# Mutational analysis of a minibinder against ubiquitin-related modifier 1

The target, ubiquitin-related modifier 1 from Malassezia vespertilionis: MKQLHVTVEFGGGTELLLAPPHAKTHELTLPWNEGKGGTKRPDVRALVDYIKQNLITEREELFVEGDNVRPGILVLINDSDWELEGEMDYVLQDKDHVVFISTLHGG

The starting 66-residue minibinder: NSKEELIRLILKLIRRTPRHFFRDLKRVIKERKKGGGKTVRKLLKRITRRFLRVLKKYFKQLKKLA

Predicted starting complex, target first:
Amino acid sequence: MKQLHVTVEFGGGTELLLAPPHAKTHELTLPWNEGKGGTKRPDVRALVDYIKQNLITEREELFVEGDNVRPGILVLINDSDWELEGEMDYVLQDKDHVVFISTLHGG
Amino acid sequence: NSKEELIRLILKLIRRTPRHFFRDLKRVIKERKKGGGKTVRKLLKRITRRFLRVLKKYFKQLKKLA
């Protein structure tokens, strides 16, 4: 089974949605997406689902809205805005660094 | 993450955005050598709209933090 290693960083208060000690940086191992038609790397959608299901312990509505990351949260992929990389459809690469920073809480 | 740190981050992102635009522009030029001119024009429009949308987002965030 292939696995993908990504670093996820939370900021601007998003880390408070996770279990104590509210760590900002998480090293994750994601399962390779078995997608229809063969092996397929997980995308950001899969990462967001993983975070919802495995890391968020309270007030999920402050992180996601419907099927999307909540407006007002900046999402960076390797220091690039995710809107420049494909948003939810960006296919993760091994050792990617993904950052979620809320701009709504003021620090 | 103080308000000041968020402002500094957004200014940094604004400064980086032209770099990503030029990266995408280079990719469009490569595709021109493989494909037709209509495909190139569509890609240029998409890249330009995305670039402007991202900058607009950042300026909106700066206004909120001010």

The target site combines nonpolar residues (L74, L76 and I101 in strands, L84 in a helix) with acidic ones (D79 and D81 in a loop, E83 and E85 in a helix). N78, S80 and T103 add polar loop surface. The binder meets this site with two helices, initially using L13, R16, H20 and R23 from helix 1 and R50, R53, V54, K57, Y58 and Q61 from helix 2. All structures and binding effects described here are computed, and none is measured in a laboratory.

## 1. K64F

K64F leaves predicted binding essentially where it was. In helix 2, K64 only grazes target L104, whereas F64 rests against it, but binder Q61 loses its hydrogen bond to target T103. The two effects may cancel, and the starting design is kept.

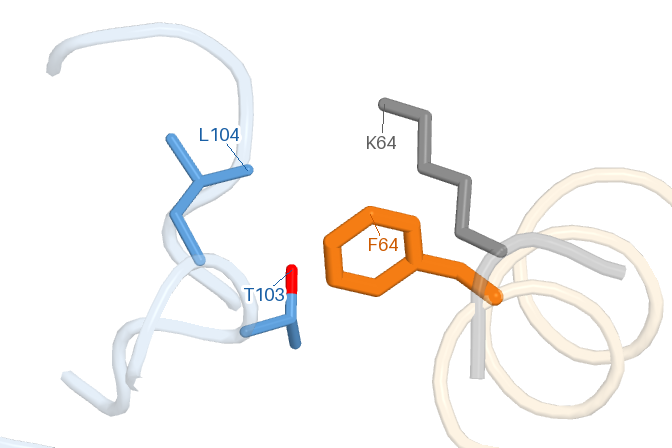
K64F near target T103 and L104, with the old side chain in gray, the new one in orange and target residues in blue. The close-ups each come from a single predicted structure, whose polar contacts are dashed; the text goes by what most predictions agree on, which may be fewer bonds.

## 2. K57Y

Compared with the best design so far, K57Y produces equivalent predicted binding. K57, in helix 2, lies against target L74 and forms salt bridges with D81 and E83. Y57 instead contacts target T103 and hydrogen bonds to its backbone. The binder adopts a different pose, so the tie does not show that lysine is dispensable in the original one. K57 stays.

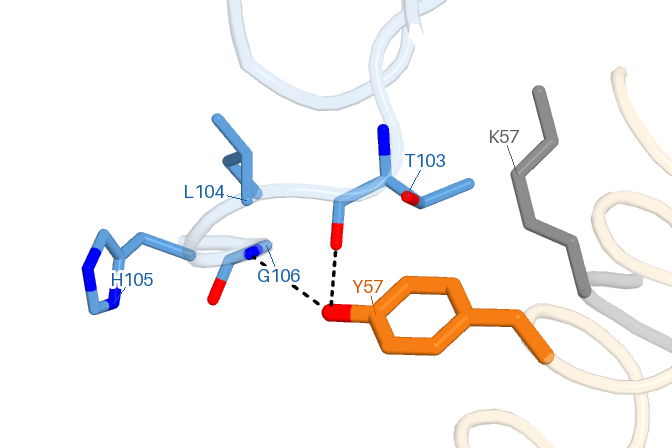
K57Y near target T103, L104 and H105, with the old binder superimposed on the new pose.

## 3. K57E

Following K57E, the modelled complex shows impaired binding, and the binder cannot be placed reliably. Glutamate would put a negative charge where lysine pairs with target D81 and E83. Repulsion is a likely explanation, and would fit the tolerance of uncharged tyrosine. The mutation is dropped.

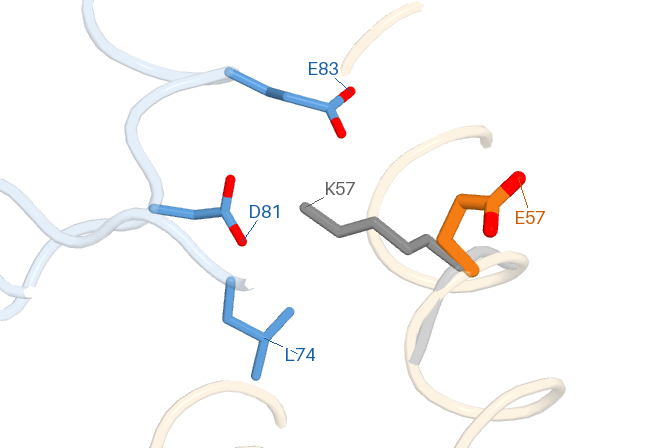
K57E near target L74, D81 and E83, with the variant superimposed on the earlier pose.

## 4. Q61I

Introduced into helix 2, Q61I is an improvement for predicted binding. Glutamine both touches and hydrogen bonds to target T103, while isoleucine keeps only the packing. Binder R16 also loses its contact and salt bridge with target D79 in this model. A branched nonpolar side chain may suit the methyl group of T103 well enough to outweigh these losses. This becomes the best design so far.

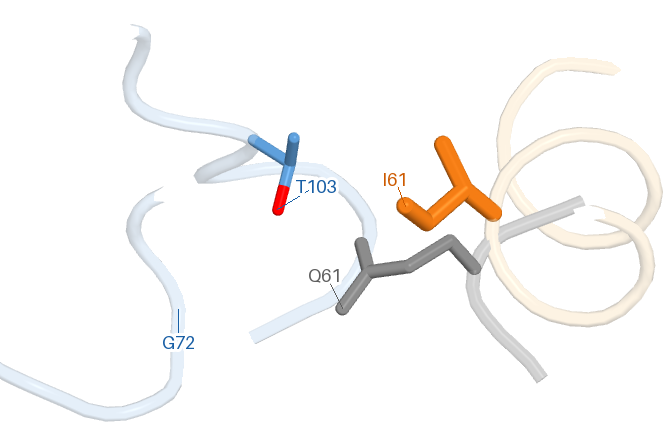
Q61I near target G72 and T103.

## 5. L6Y/R23Y

The outcome of L6Y/R23Y is a large predicted loss of binding, with no dependable pose. Both positions are in helix 1, where L6 sits against target T103 and R23 forms a salt bridge with E85. Added bulk or the lost charge could be responsible, but the effects cannot be separated. Neither mutation is kept.

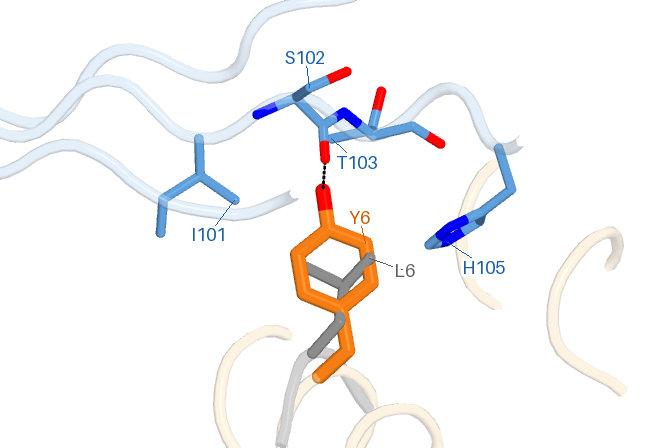
L6Y near target I101, S102, T103 and H105.

## 6. R53I/Y58F

The binder carrying R53I/Y58F is predicted to fall far short of the best design so far, and its placement is uncertain. These helix 2 mutations remove the charge that pairs R53 with target E83 and the hydroxyl available to Y58 for its hydrogen bond to D81. Stripping polar partners from this acidic patch is plausibly costly, although neither mutation is tested alone. Both are discarded.

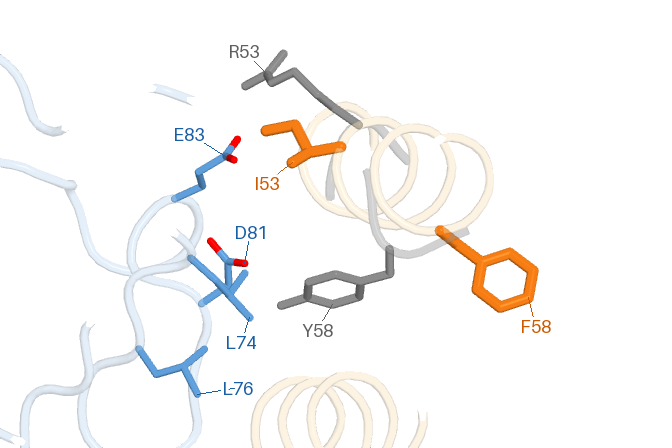
R53I/Y58F near target L74, L76, D81 and E83, with the variant superimposed on the earlier pose.

## 7. H20K

H20K pushes predicted binding upward. In helix 1, H20 hydrogen bonds to target S80 and lies against S80 and L84. Lysine gives up the hydrogen bond but keeps both packing partners. Its more dependable positive charge probably complements the surrounding acidic surface, although no new salt bridge appears. H20K joins Q61I in the best design so far.

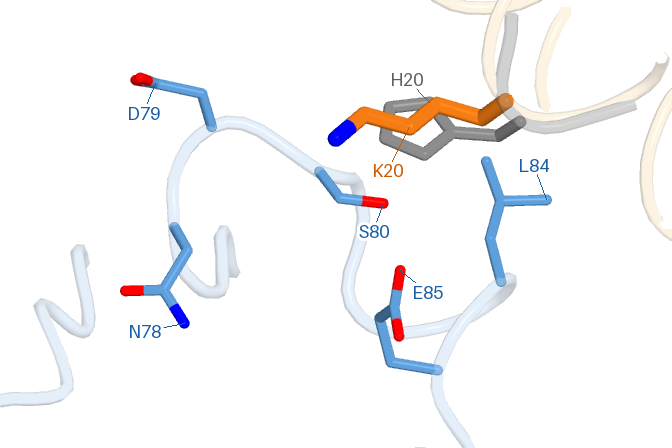
H20K near target N78, D79, S80, L84 and E85.

## 8. D24T

Relative to the best design so far, D24T gives comparable predicted binding. D24, in helix 1, only brushes target L84, and threonine makes no persistent contact. Removing this peripheral negative charge appears insufficient to help, and D24 is retained.

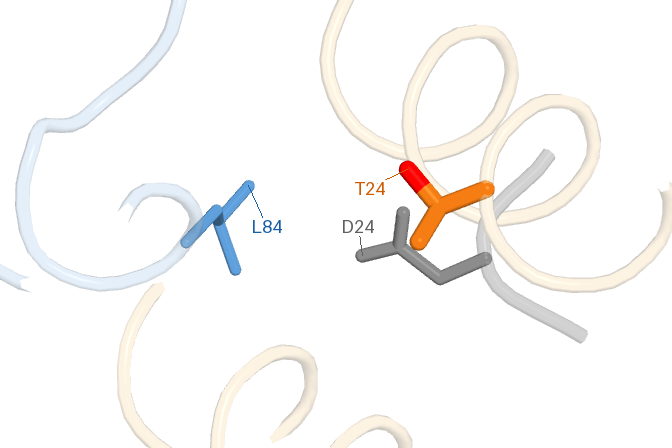
D24T near target L84.

## 9. T17V/L65Q

After T17V/L65Q, modelled binding is about the same. In helix 1, valine loses the faint contact of T17 with target L84. At the end of helix 2, glutamine just reaches target T103 and H105, where L65 has no regular partner. Binder F51 also settles against target L84. These shifts bring no net benefit and are not carried forward.

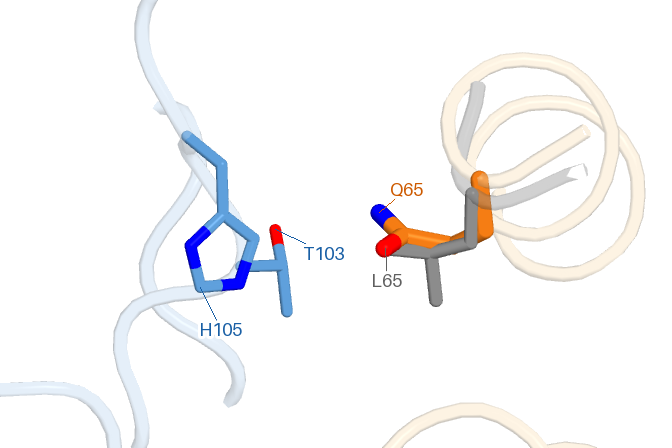
L65Q near target T103 and H105.

## 10. R16Q/K20R/Y58R/L65E

R16Q/K20R/Y58R/L65E is a major setback for predicted binding and yields no reliable pose. In the best design so far, R16 again forms a salt bridge with target D79, K20 contacts S80 and L84, and Y58 hydrogen bonds to D81, while L65 has no stable contact. Several interactions with the target's acidic loop are thus altered together, so no single cause can be assigned. The set is discarded.

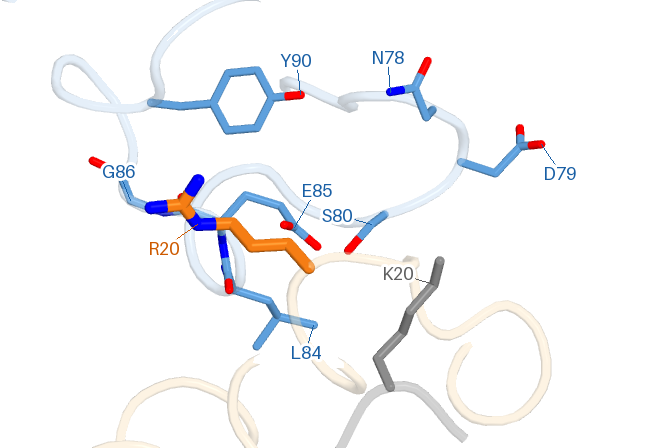
K20R near target N78, D79, S80, L84 and E85, with the variant superimposed on the earlier pose.

## 11. L6Y/R16N

The result of L6Y/R16N is a predicted loss of binding. L6 contacts target T103, whereas Y6 lies against I101 and hydrogen bonds to the backbone of G12 and S102. Binder F51 also gains contact with target L84. However, the short, neutral N16 scarcely reaches target D79, the salt-bridge partner of R16.

Losing that charge pair may outweigh the new contacts, but L6Y also appears in the unfavorable design 5 and could itself be costly. Neither mutation is kept.

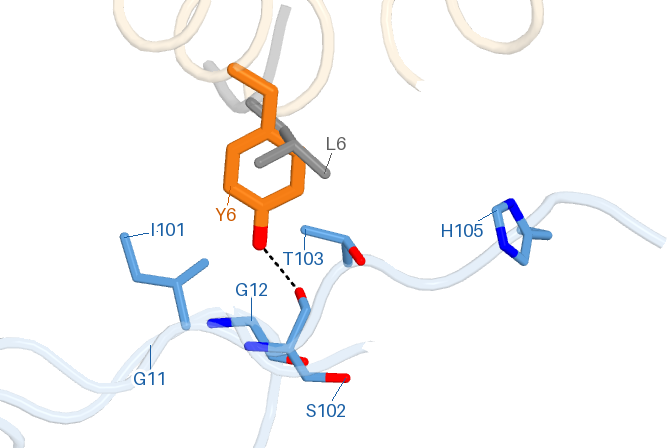
L6Y near target G12, I101, S102 and T103.

## 12. L6F/Y58L

With L6F/Y58L, the binder roughly matches the best design so far in predicted binding. F6 extends the contact at target T103 to L74 and I101, nonpolar strand residues suited to a phenyl ring. L58 loses the tyrosine's hydrogen bond and packing with target D81 and only skims L74. Binder K12 gains a salt bridge with target D79.

The gains may offset the losses, and Y58 is evidently replaceable in this combination. The pair is not adopted.

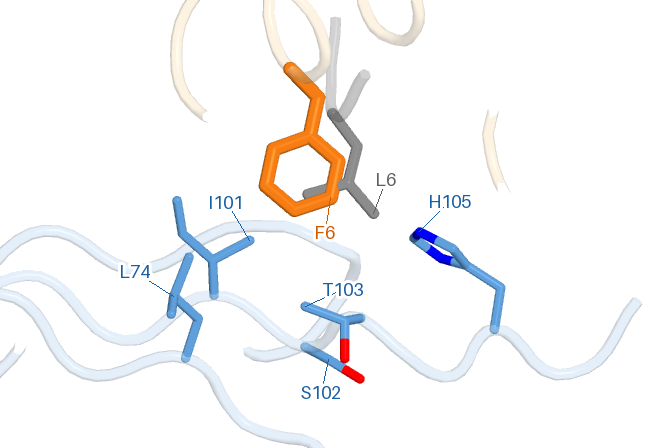
L6F near target L74, I101 and T103.

## 13. K12W/D24L

K12W/D24L moves predicted binding upward. In helix 1, K12 has no consistent target contact, whereas the broad ring of W12 rests against target D79. L24, like the aspartate it replaces, touches target L84 only lightly.

The tryptophan contact is a plausible source of the gain, especially as removing the charge with D24T changes little. A contribution from leucine, which favors helices, cannot be excluded. Both mutations enter the best design so far.

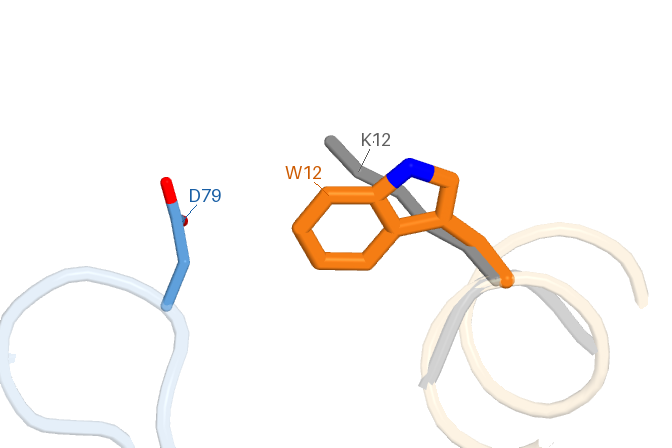
K12W near target D79.

## 14. S2L/R50K/V54K/K57Y

Against the best design so far, S2L/R50K/V54K/K57Y produces much looser predicted binding and no trustworthy pose. Binder S2 is only marginally in contact with target G106, as is R50 with E83 and L84. V54, however, nestles against target D81, E83 and L84, where a long lysine may not fit. K57Y also removes the salt bridges to D81 and E83 and, alone, alters the pose in design 2. Disruption of this part of helix 2 is a reasonable but unproven cause. None is retained.

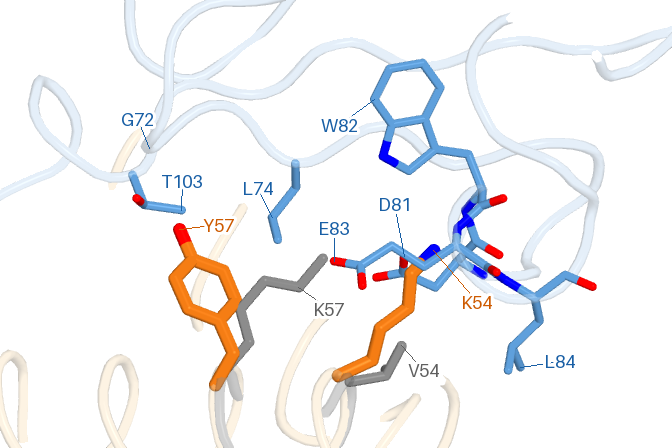
V54K/K57Y near target L74, D81, E83 and L84, with the variant superimposed on the earlier pose.

## 15. L13F/Y58E

Following L13F/Y58E, the modelled complex shows severely impaired binding, and the pose is unresolved. L13, in helix 1, sits against target L76, where phenylalanine may be too bulky. Y58E replaces a hydrogen-bond partner of target D81 with a like charge, inviting repulsion. Either or both could explain the result, and both are dropped.

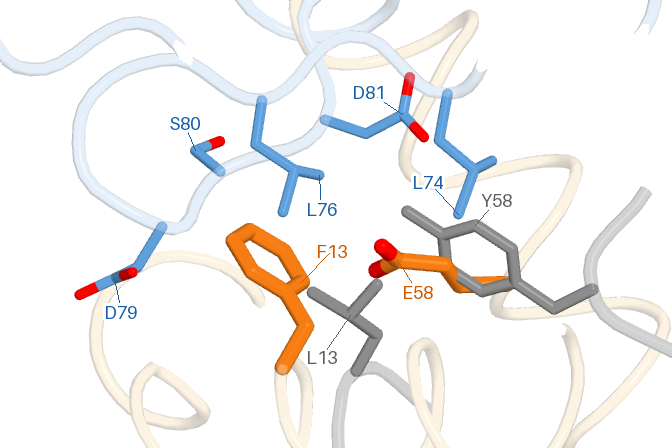
L13F/Y58E near target L74, L76, D79 and D81, with the variant superimposed on the earlier pose.

## 16. L9I

Introduced into helix 1, L9I is neutral for predicted binding. L9 lightly touches target L76 and I101, and isoleucine makes firmer contact with I101. Meanwhile, binder I61 loses a contact it has by now with target L74. Nonpolar packing seems to be redistributed rather than increased, and L9 stays.

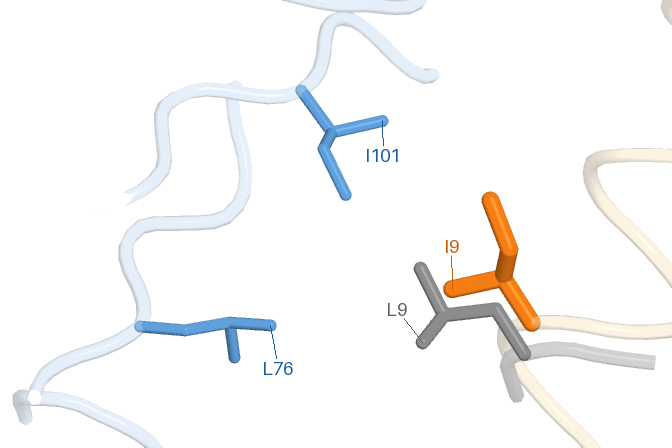
L9I near target L76 and I101.

## 17. R16K/R23E/R41L/R50A

The outcome of R16K/R23E/R41L/R50A is a gain in predicted binding. K16 stays against target D79 but lacks the hydrogen bond that R16 now makes to its backbone. R23 no longer engages the target at this stage, and neither does E23. Position 41 in helix 2 also makes no lasting contact, and A50 grazes target E83 and L84 much as R50 does.

The new contacts arise elsewhere. Binder K20 hydrogen bonds to the backbone of target N78 and meets D79, and L24 closes onto target L84, although I61 loses contact with target L74. Helix 1 may be better seated, but the contacts do not identify which mutation is responsible. All four are kept.

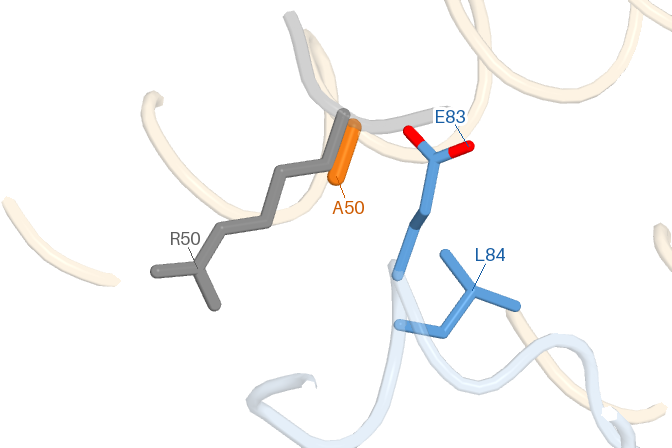
R50A near target E83 and L84.

## The final design and what the target favors

Design 17 is the best overall, with a confidently modelled interface and far better predicted binding than the start. It carries K12W/R16K/H20K/R23E/D24L/R41L/R50A/Q61I.

Final sequence: NSKEELIRLILWLIRKTPRKFFELLKRVIKERKKGGGKTVLKLLKRITRAFLRVLKKYFKILKKLA

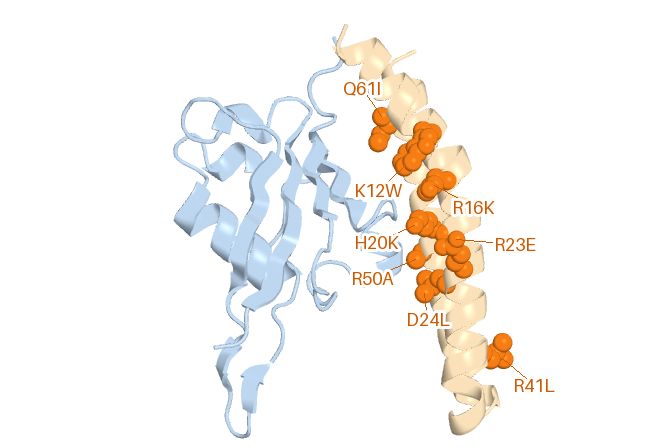
The final complex, with the target in pale blue, the binder in pale orange and side chains that differ from the start as orange spheres.

The predictions favor positive and hydrogen-bonding side chains facing the target's acidic residues. On binder helix 2, R53 pairs with E83, K57 pairs with D81 and E83, and Y58 hydrogen bonds to D81, with the compact V54 between them. On helix 1, K16 and K20 lie along the target's N78–S80 loop, and W12 adds aromatic packing at D79.

Nonpolar side chains complete the modelled interface: binder L13 against target L76, L24 against L84, and L6 and I61 against T103. Isoleucine at 61 and lysine at 20 have the clearest support, since each improves predicted binding alone.

The predictions argue most directly against a negative charge at binder position 57. Combined mutations also suggest avoiding a negative charge at 58, a short neutral residue at 16, loss of the charge at 53, tyrosine at 6, and added bulk at 13 or 54. More positive charge is not always favored, as the arginines at 23, 41 and 50, which have little or no target contact by design 17, are replaced in the best design.